Student: A histidine sits among the isoleucines on the helical face of our target, 50S ribosomal protein L7ae from the Patescibacteria group. The binder is a nanobody, numbered sequentially.

Target: MGGAKSKMASIYETIEKARKSGKIEKGINEVTKAIERGTAKLVVYAKDTSPPEIIQHIPILCKEKKIQCEEADSKEKLGIAAGIKVPCSSIVVIEVGEAKISETKKTE

Starting binder: EVQLVESGGGLVQPGGSLRLSCAASGSISGINVMAWYRQAPGKGRELVAGISSLGGTFYADSVKGRFTISRDNAKNTLYLQMNSLRPEDTAVYYCAFLQFGRDTLRPKSYWGQGTLVTVSS

Folding the sequences together gives this model.
């Protein structure tokens, strides 16, 4: 039973592949550090982060550093993709491994 | 526990400048971002500028090039230099210190009471 993949499913699958075959970091602080240090290949943050103030700098920093940044719909699903037992508000891919993030968004 | 007190707001003409200060007291251990937010009448609170614990600064598009955030580590004080002020910058400005949380620790945010900036001819 096959169907067209949603963008959300593709985001979570990419994170799982990077976790298993590459390297990811988890948590808003680690993501922020990776963006600032220039090691980030892909950043994902959860739209439903609470309080919302703690995530608002992520897309701003990604835009400034020209890092691909995606919004996920669920911190719970993001935690599952990251392989942890708790919700996760943000993830960064450091090494892609077998994951494919070649779909660069040239948004504007 | 962190206590924040903002100052430096006031009435200024368009094109003018103001410098906001945020004095922090108490322990700032574990704070990941120090930021200014603003809330205009009838609007939600929005991020204006921030500085991370690594020293990286970031700005909302609406203020980039006009506002400069800085901190004085010795005085535990956060600043916002606001130049080329516009009527749309009119708002209550809040200093916020954000702790992102880690592992089992929940995120926390600490806020001042706010300082009013009015830009009007």
């Amino acid at each position: 039973m096959g169907g067209a993949k949603s963008k959300m499913a593709s985001i979570y699958e990419t994170i799982e592949k990077a976790r298993k075959s590459g390297k990811i970091e988890k948590g808003i602080n680690e993501v922020t550090k990776a963006i600032e240090r220039g090691t980030a290949k892909l950043v994902v943050y959860a739209k439903d982060t609470s309080p919302p103030e703690i995530i608002q700098h992520i897309p701003i920093l990604c835009k400034e550093k020209k890092i691909q940044c995606e919004e996920a719909d669920s911190k719970e699903k993001l935690g599952i993709a990251a392989g942890i037992k708790v919700p996760c508000s943000s993830i960064v891919v450091i090494e892609v491994g077998e994951a494919k993030i070649s779909e660069t968004k040239k948004t504007e | 526990e962190v206590q924040l007190v903002e100052s430096g707001g006031g009435l200024v003409q368009p094109g003018g400048s103001l410098r906001l200060s945020c004095a922090a007291s108490g322990s700032i251990s574990g704070i990941n971002v120090m930021a200014w937010y603003r809330q205009a009448p009838g609007k939600g609170r929005e991020l204006v500028a921030g500085i991370s614990s690594l020293g990286g600064t970031f700005y909302a598009d609406s203020v980039k090039g006009r506002f400069t955030i800085s901190r004085d580590n010795a005085k535990n004080t956060l600043y916002l230099q606001m130049n080329s002020l516009r009527p749309e910058d009119t708002a209550v400005y809040y200093c916020a210190f954000l702790q992102f949380g880690r592992d089992t620790l929940r995120p926390k945010s600490y806020w001042g009471q706010g300082t009013l900036v009015t830009v009007s001819s």

Tutor: Every structure and outcome here is predicted; nothing is measured.

Student: What comes of changing the binder's valine 33 to isoleucine, phenylalanine 100 to tyrosine and serine 109 to glycine?

Tutor: This mutant ranks better and becomes the parent sequence. Binder Ile33 now reaches target His57, while Tyr100 in CDR3 keeps the old ring contacts and adds a hydrogen bond to target Ile54's backbone. Either may help; position 109 makes no lasting contact.

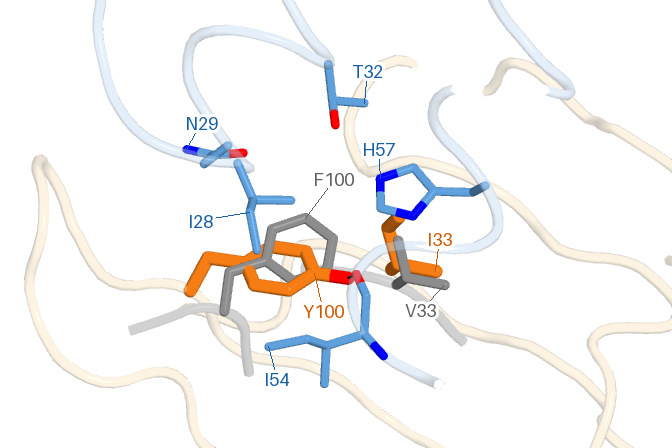
Phenylalanine 100 to tyrosine and valine 33 to isoleucine by target Ile54 and His57, with old side chains gray, new orange and target blue. Each close-up shows one of several predicted models, with close polar atoms joined by dashes; the discussion ignores those that don't recur across predictions.

Student: And isoleucine 33 to threonine with phenylalanine 58 to proline?

Tutor: It ranks worse. Threonine loses target His57. Proline still touches the target's His57 and Leu61, but may distort CDR2.

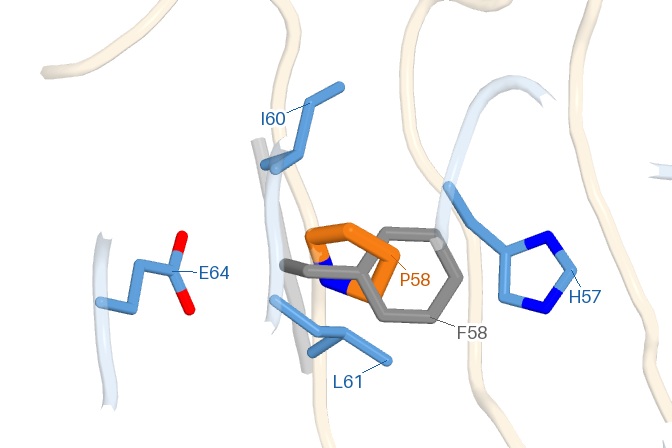
Phenylalanine 58 to proline by target His57, Ile60 and Leu61.

Student: Leucine 54 to phenylalanine and leucine 105 to phenylalanine?

Tutor: The pair ranks better and is carried forward. Binder Phe54 extends beyond target Lys33 and Glu36 to Asn29 and Thr32, and position 105 gains target Val86 and Pro87. Broad rings plausibly bury more surface.

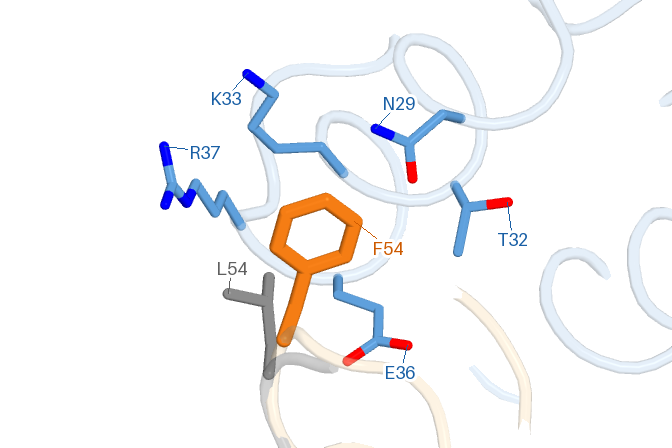
Leucine 54 to phenylalanine by target Asn29, Thr32, Lys33 and Glu36.

Student: What about serine 53 to glycine and tyrosine 59 to arginine?

Tutor: That ranks worse. The arginine forms a salt bridge with target Glu64, but binder Lys64 loses its own, so one bridge merely replaces another.

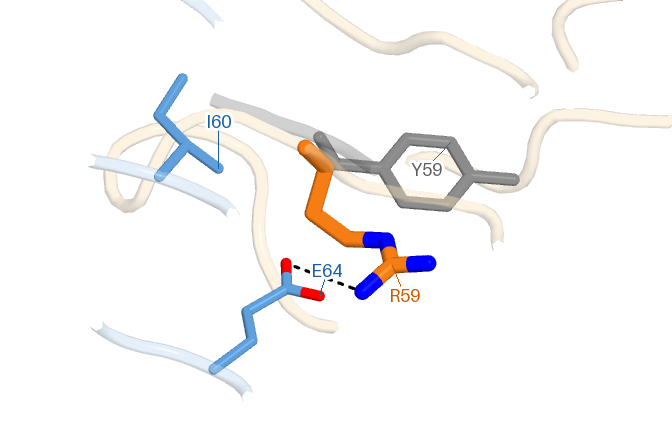
Tyrosine 59 to arginine by target Ile60 and Glu64.

Student: Phenylalanine 58 to glutamine, phenylalanine 105 to tyrosine and proline 107 to isoleucine?

Tutor: Far worse, with no reliable placement of the binder. The old residues cover target His57, Leu61, Val86, Pro87 and Ile54, but no single edit can be blamed.

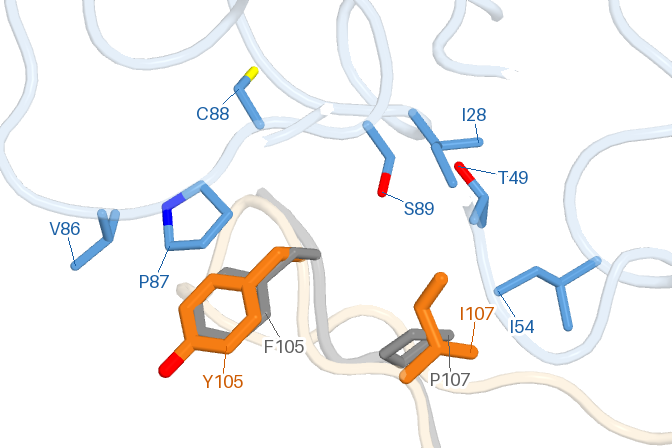
Phenylalanine 105 to tyrosine and proline 107 to isoleucine by target Ile54, Val86 and Pro87.

Student: Tyrosine 100 to phenylalanine, plus aspartate 103 to arginine?

Tutor: The mutant ranks far worse. The ring contacts survive, but the hydrogen bond to target Ile54's backbone goes with the hydroxyl. Arginine finds no stable partner, and its reversed charge may also matter.

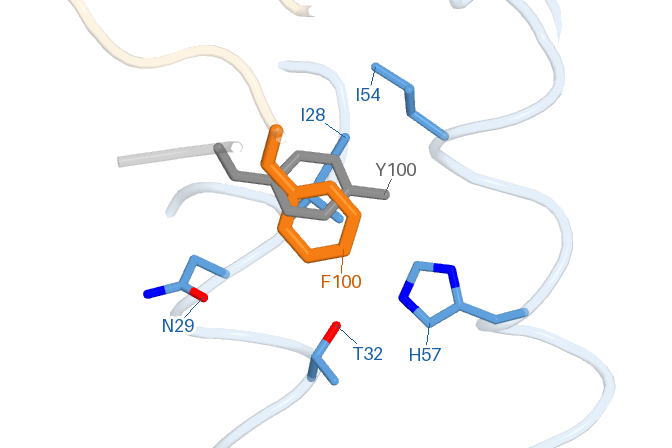
Tyrosine 100 to phenylalanine by target Ile28, Ile54 and His57.

Student: How do phenylalanine 54 to asparagine, tyrosine 59 to phenylalanine and phenylalanine 105 to serine fare?

Tutor: Together they rank worse. Asparagine trades broad packing for a hydrogen bond to target Glu36, and serine keeps target Pro87 but loses Val86. Reduced coverage is a likely cost.

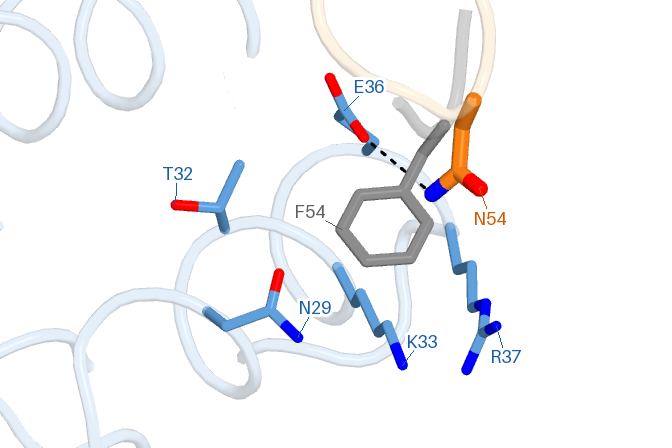
Phenylalanine 54 to asparagine by target Lys33 and Glu36.

Student: Phenylalanine 54 to isoleucine, phenylalanine 58 to tyrosine, tyrosine 59 to histidine and phenylalanine 105 to serine?

Tutor: Worse than the parent sequence. The new tyrosine preserves its predecessor's contacts, but isoleucine misses target Asn29 and Thr32, and serine again gives up Val86.

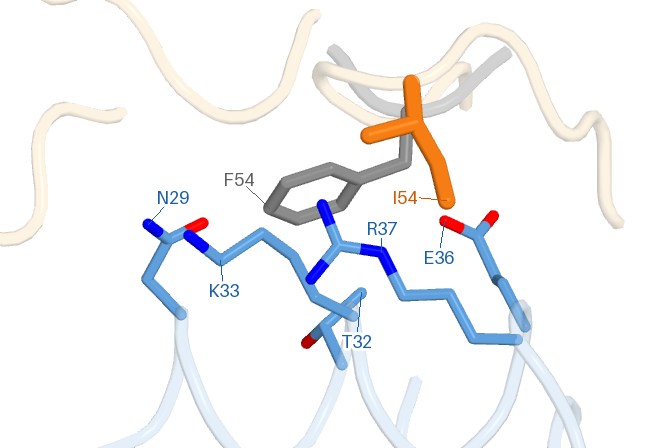
Phenylalanine 54 to isoleucine by target Asn29, Thr32 and Glu36.

Student: Asparagine 32 to serine, glycine 56 to tyrosine, threonine 104 to isoleucine and phenylalanine 105 to isoleucine?

Tutor: This ranks far worse. Binder positions 32 and 56 lose hydrogen bonds to target Asn29 and Glu36, and 104 loses those to the target backbone at Pro87 and Ser89. The tyrosine's new packing against target Leu61 and Lys65 apparently cannot compensate.

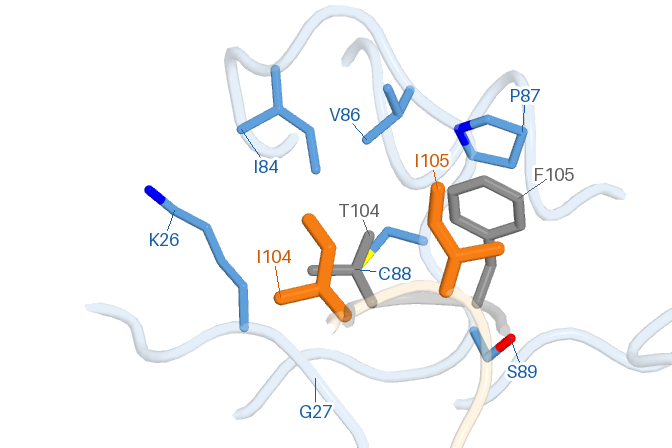
Threonine 104 to isoleucine and phenylalanine 105 to isoleucine by target Ile84, Val86 and Pro87.

Student: Glycine 56 to serine, phenylalanine 58 to asparagine, tyrosine 100 to leucine and phenylalanine 105 to leucine?

Tutor: Also far worse. Three interface rings disappear at once, a plausible cause, though the complex is too uncertain to read new contacts.

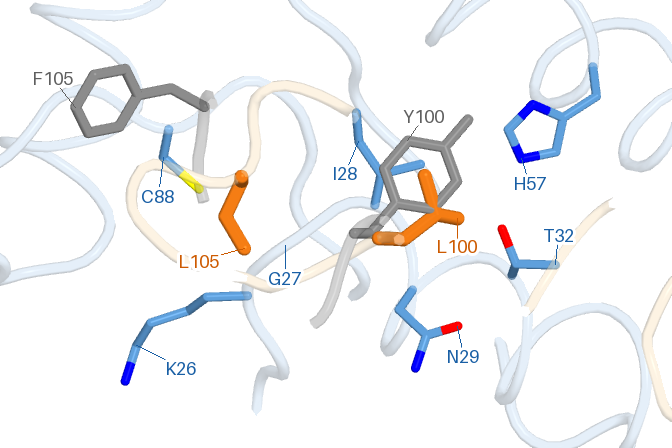
Tyrosine 100 to leucine and phenylalanine 105 to leucine, overlaid on the earlier pose by target Ile28 and His57.

Student: Asparagine 32 to lysine, serine 52 to histidine, serine 53 to glycine and tyrosine 59 to arginine?

Tutor: This combination ranks better and is the new parent sequence. Histidine replaces a hydrogen bond to target Glu36 with packing against Thr32 and Glu36, arginine pairs with target Glu64, and lysine only grazes Asn29. The edits at 53 and 59 rank worse by themselves, suggesting that 52, 32 or both make the difference.

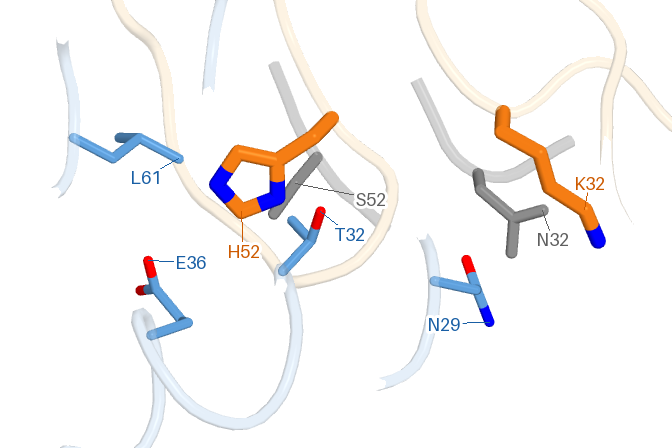
Serine 52 to histidine and asparagine 32 to lysine by target Asn29, Thr32 and Glu36.

Student: Histidine 52 to aspartate with phenylalanine 54 to leucine?

Tutor: It ranks far worse, and the binder shifts. Aspartate sits near target Glu36, probably repelling it, while leucine retains only Glu36 among the ring's partners.

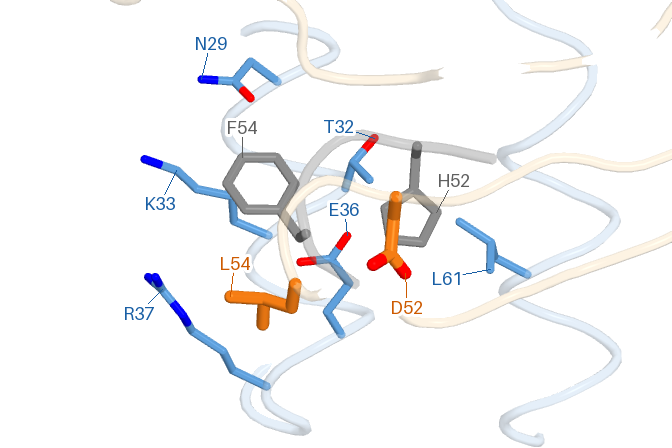
Histidine 52 to aspartate and phenylalanine 54 to leucine by target Thr32 and Glu36.

Student: Arginine 59 to lysine, leucine 98 to valine, tyrosine 100 to glutamate and lysine 108 to arginine?

Tutor: Far worse, again with a displaced binder. Glutamate loses target Ile28 and Ile54, greasy neighbours unlikely to suit a charge. Valine loses target Glu53, and position 59 its salt bridge.

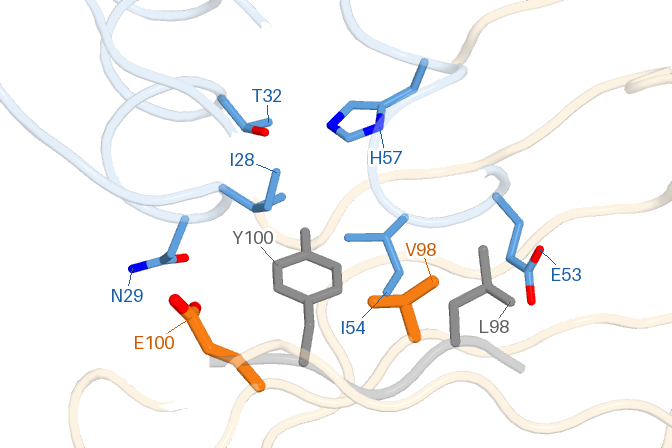
Tyrosine 100 to glutamate and leucine 98 to valine by target Ile28, Glu53 and Ile54.

Student: Phenylalanine 58 to isoleucine, arginine 59 to tyrosine, leucine 98 to valine and proline 107 to leucine?

Tutor: These rank far worse. Positions 58 and 107 keep their partners, so the cause may be the broken bridge to target Glu64, or the shorter valine falling away from target Glu53 and Ile54.

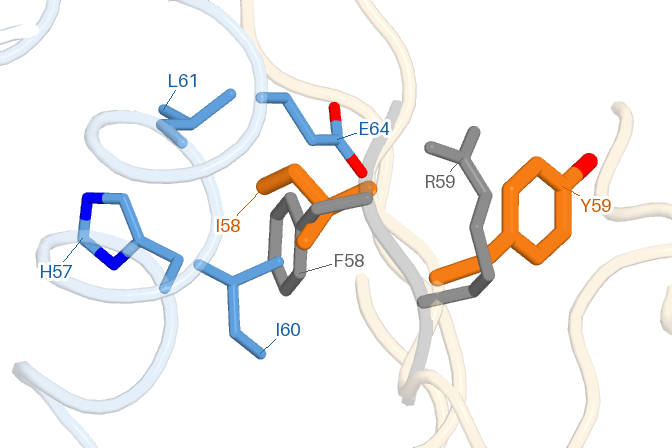
Phenylalanine 58 to isoleucine and arginine 59 to tyrosine by target His57, Ile60 and Glu64.

Student: Glycine 56 to alanine, phenylalanine 58 to glycine and glycine 109 to alanine?

Tutor: The result ranks far worse and lacks a dependable binding geometry. Stripping away the ring that covers target His57, Ile60 and Leu61 could explain it.

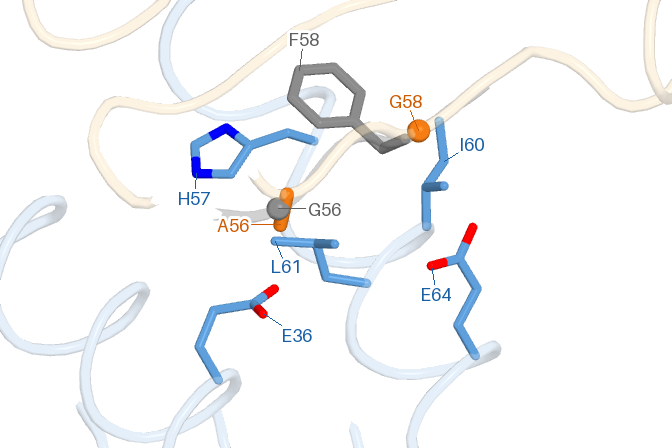
Phenylalanine 58 to glycine and glycine 56 to alanine by target Glu36, His57 and Leu61.

Student: Lysine 32 to arginine, threonine 57 to valine, phenylalanine 58 to arginine and tyrosine 100 to isoleucine?

Tutor: That ranks far worse too. Two rings facing hydrophobic target surface are gone, but with the binder's position unresolved, the cause stays uncertain.

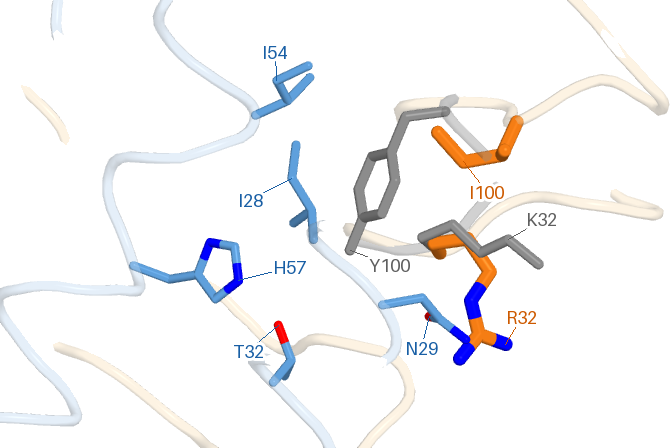
Tyrosine 100 to isoleucine and lysine 32 to arginine, overlaid on the earlier pose by target Ile28, Asn29 and Ile54.

Student: Which design is best overall?

Tutor: The current parent sequence, which ranks far better than the start and has a confidently predicted interface. It carries Lys32, Ile33, His52, Gly53, Phe54, Arg59, Tyr100, Phe105 and Gly109.

Final binder: EVQLVESGGGLVQPGGSLRLSCAASGSISGIKIMAWYRQAPGKGRELVAGIHGFGGTFRADSVKGRFTISRDNAKNTLYLQMNSLRPEDTAVYYCAFLQYGRDTFRPKGYWGQGTLVTVSS

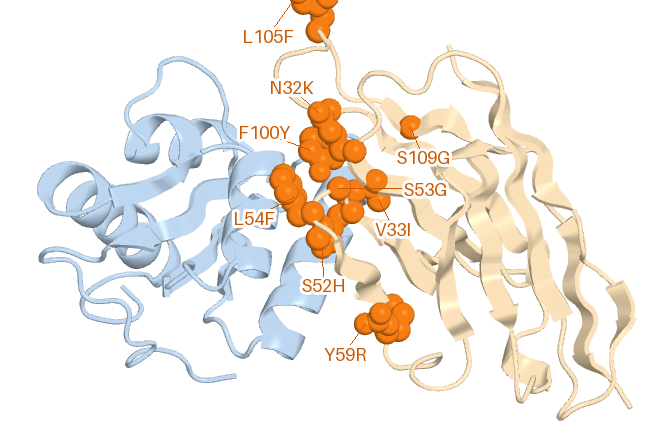
The final complex, target pale blue and binder pale orange, with changed side chains as orange spheres.

Student: What does this target want from a binder?

Tutor: The predictions favor aromatic coverage: binder Phe54 across the target helix from Asn29 to Glu36, binder Phe58 over target His57, Ile60 and Leu61, and binder Tyr100 against target Ile28 and Ile54. The binder's Ile33, His52, Leu98 and Pro107 extend that packing, and Phe105 is favored too, though it is not among the main final contacts. Binder Tyr37 hydrogen-bonds to target Gln56, while binder Arg59 and Asp61 pair with target Glu64 and Lys63.

Since the edits come in groups, individual preferences are inferred. The predictions disfavor removing those rings, placing acids at binder positions 52 or 100, shortening Leu98, or replacing Gly56 or Thr104.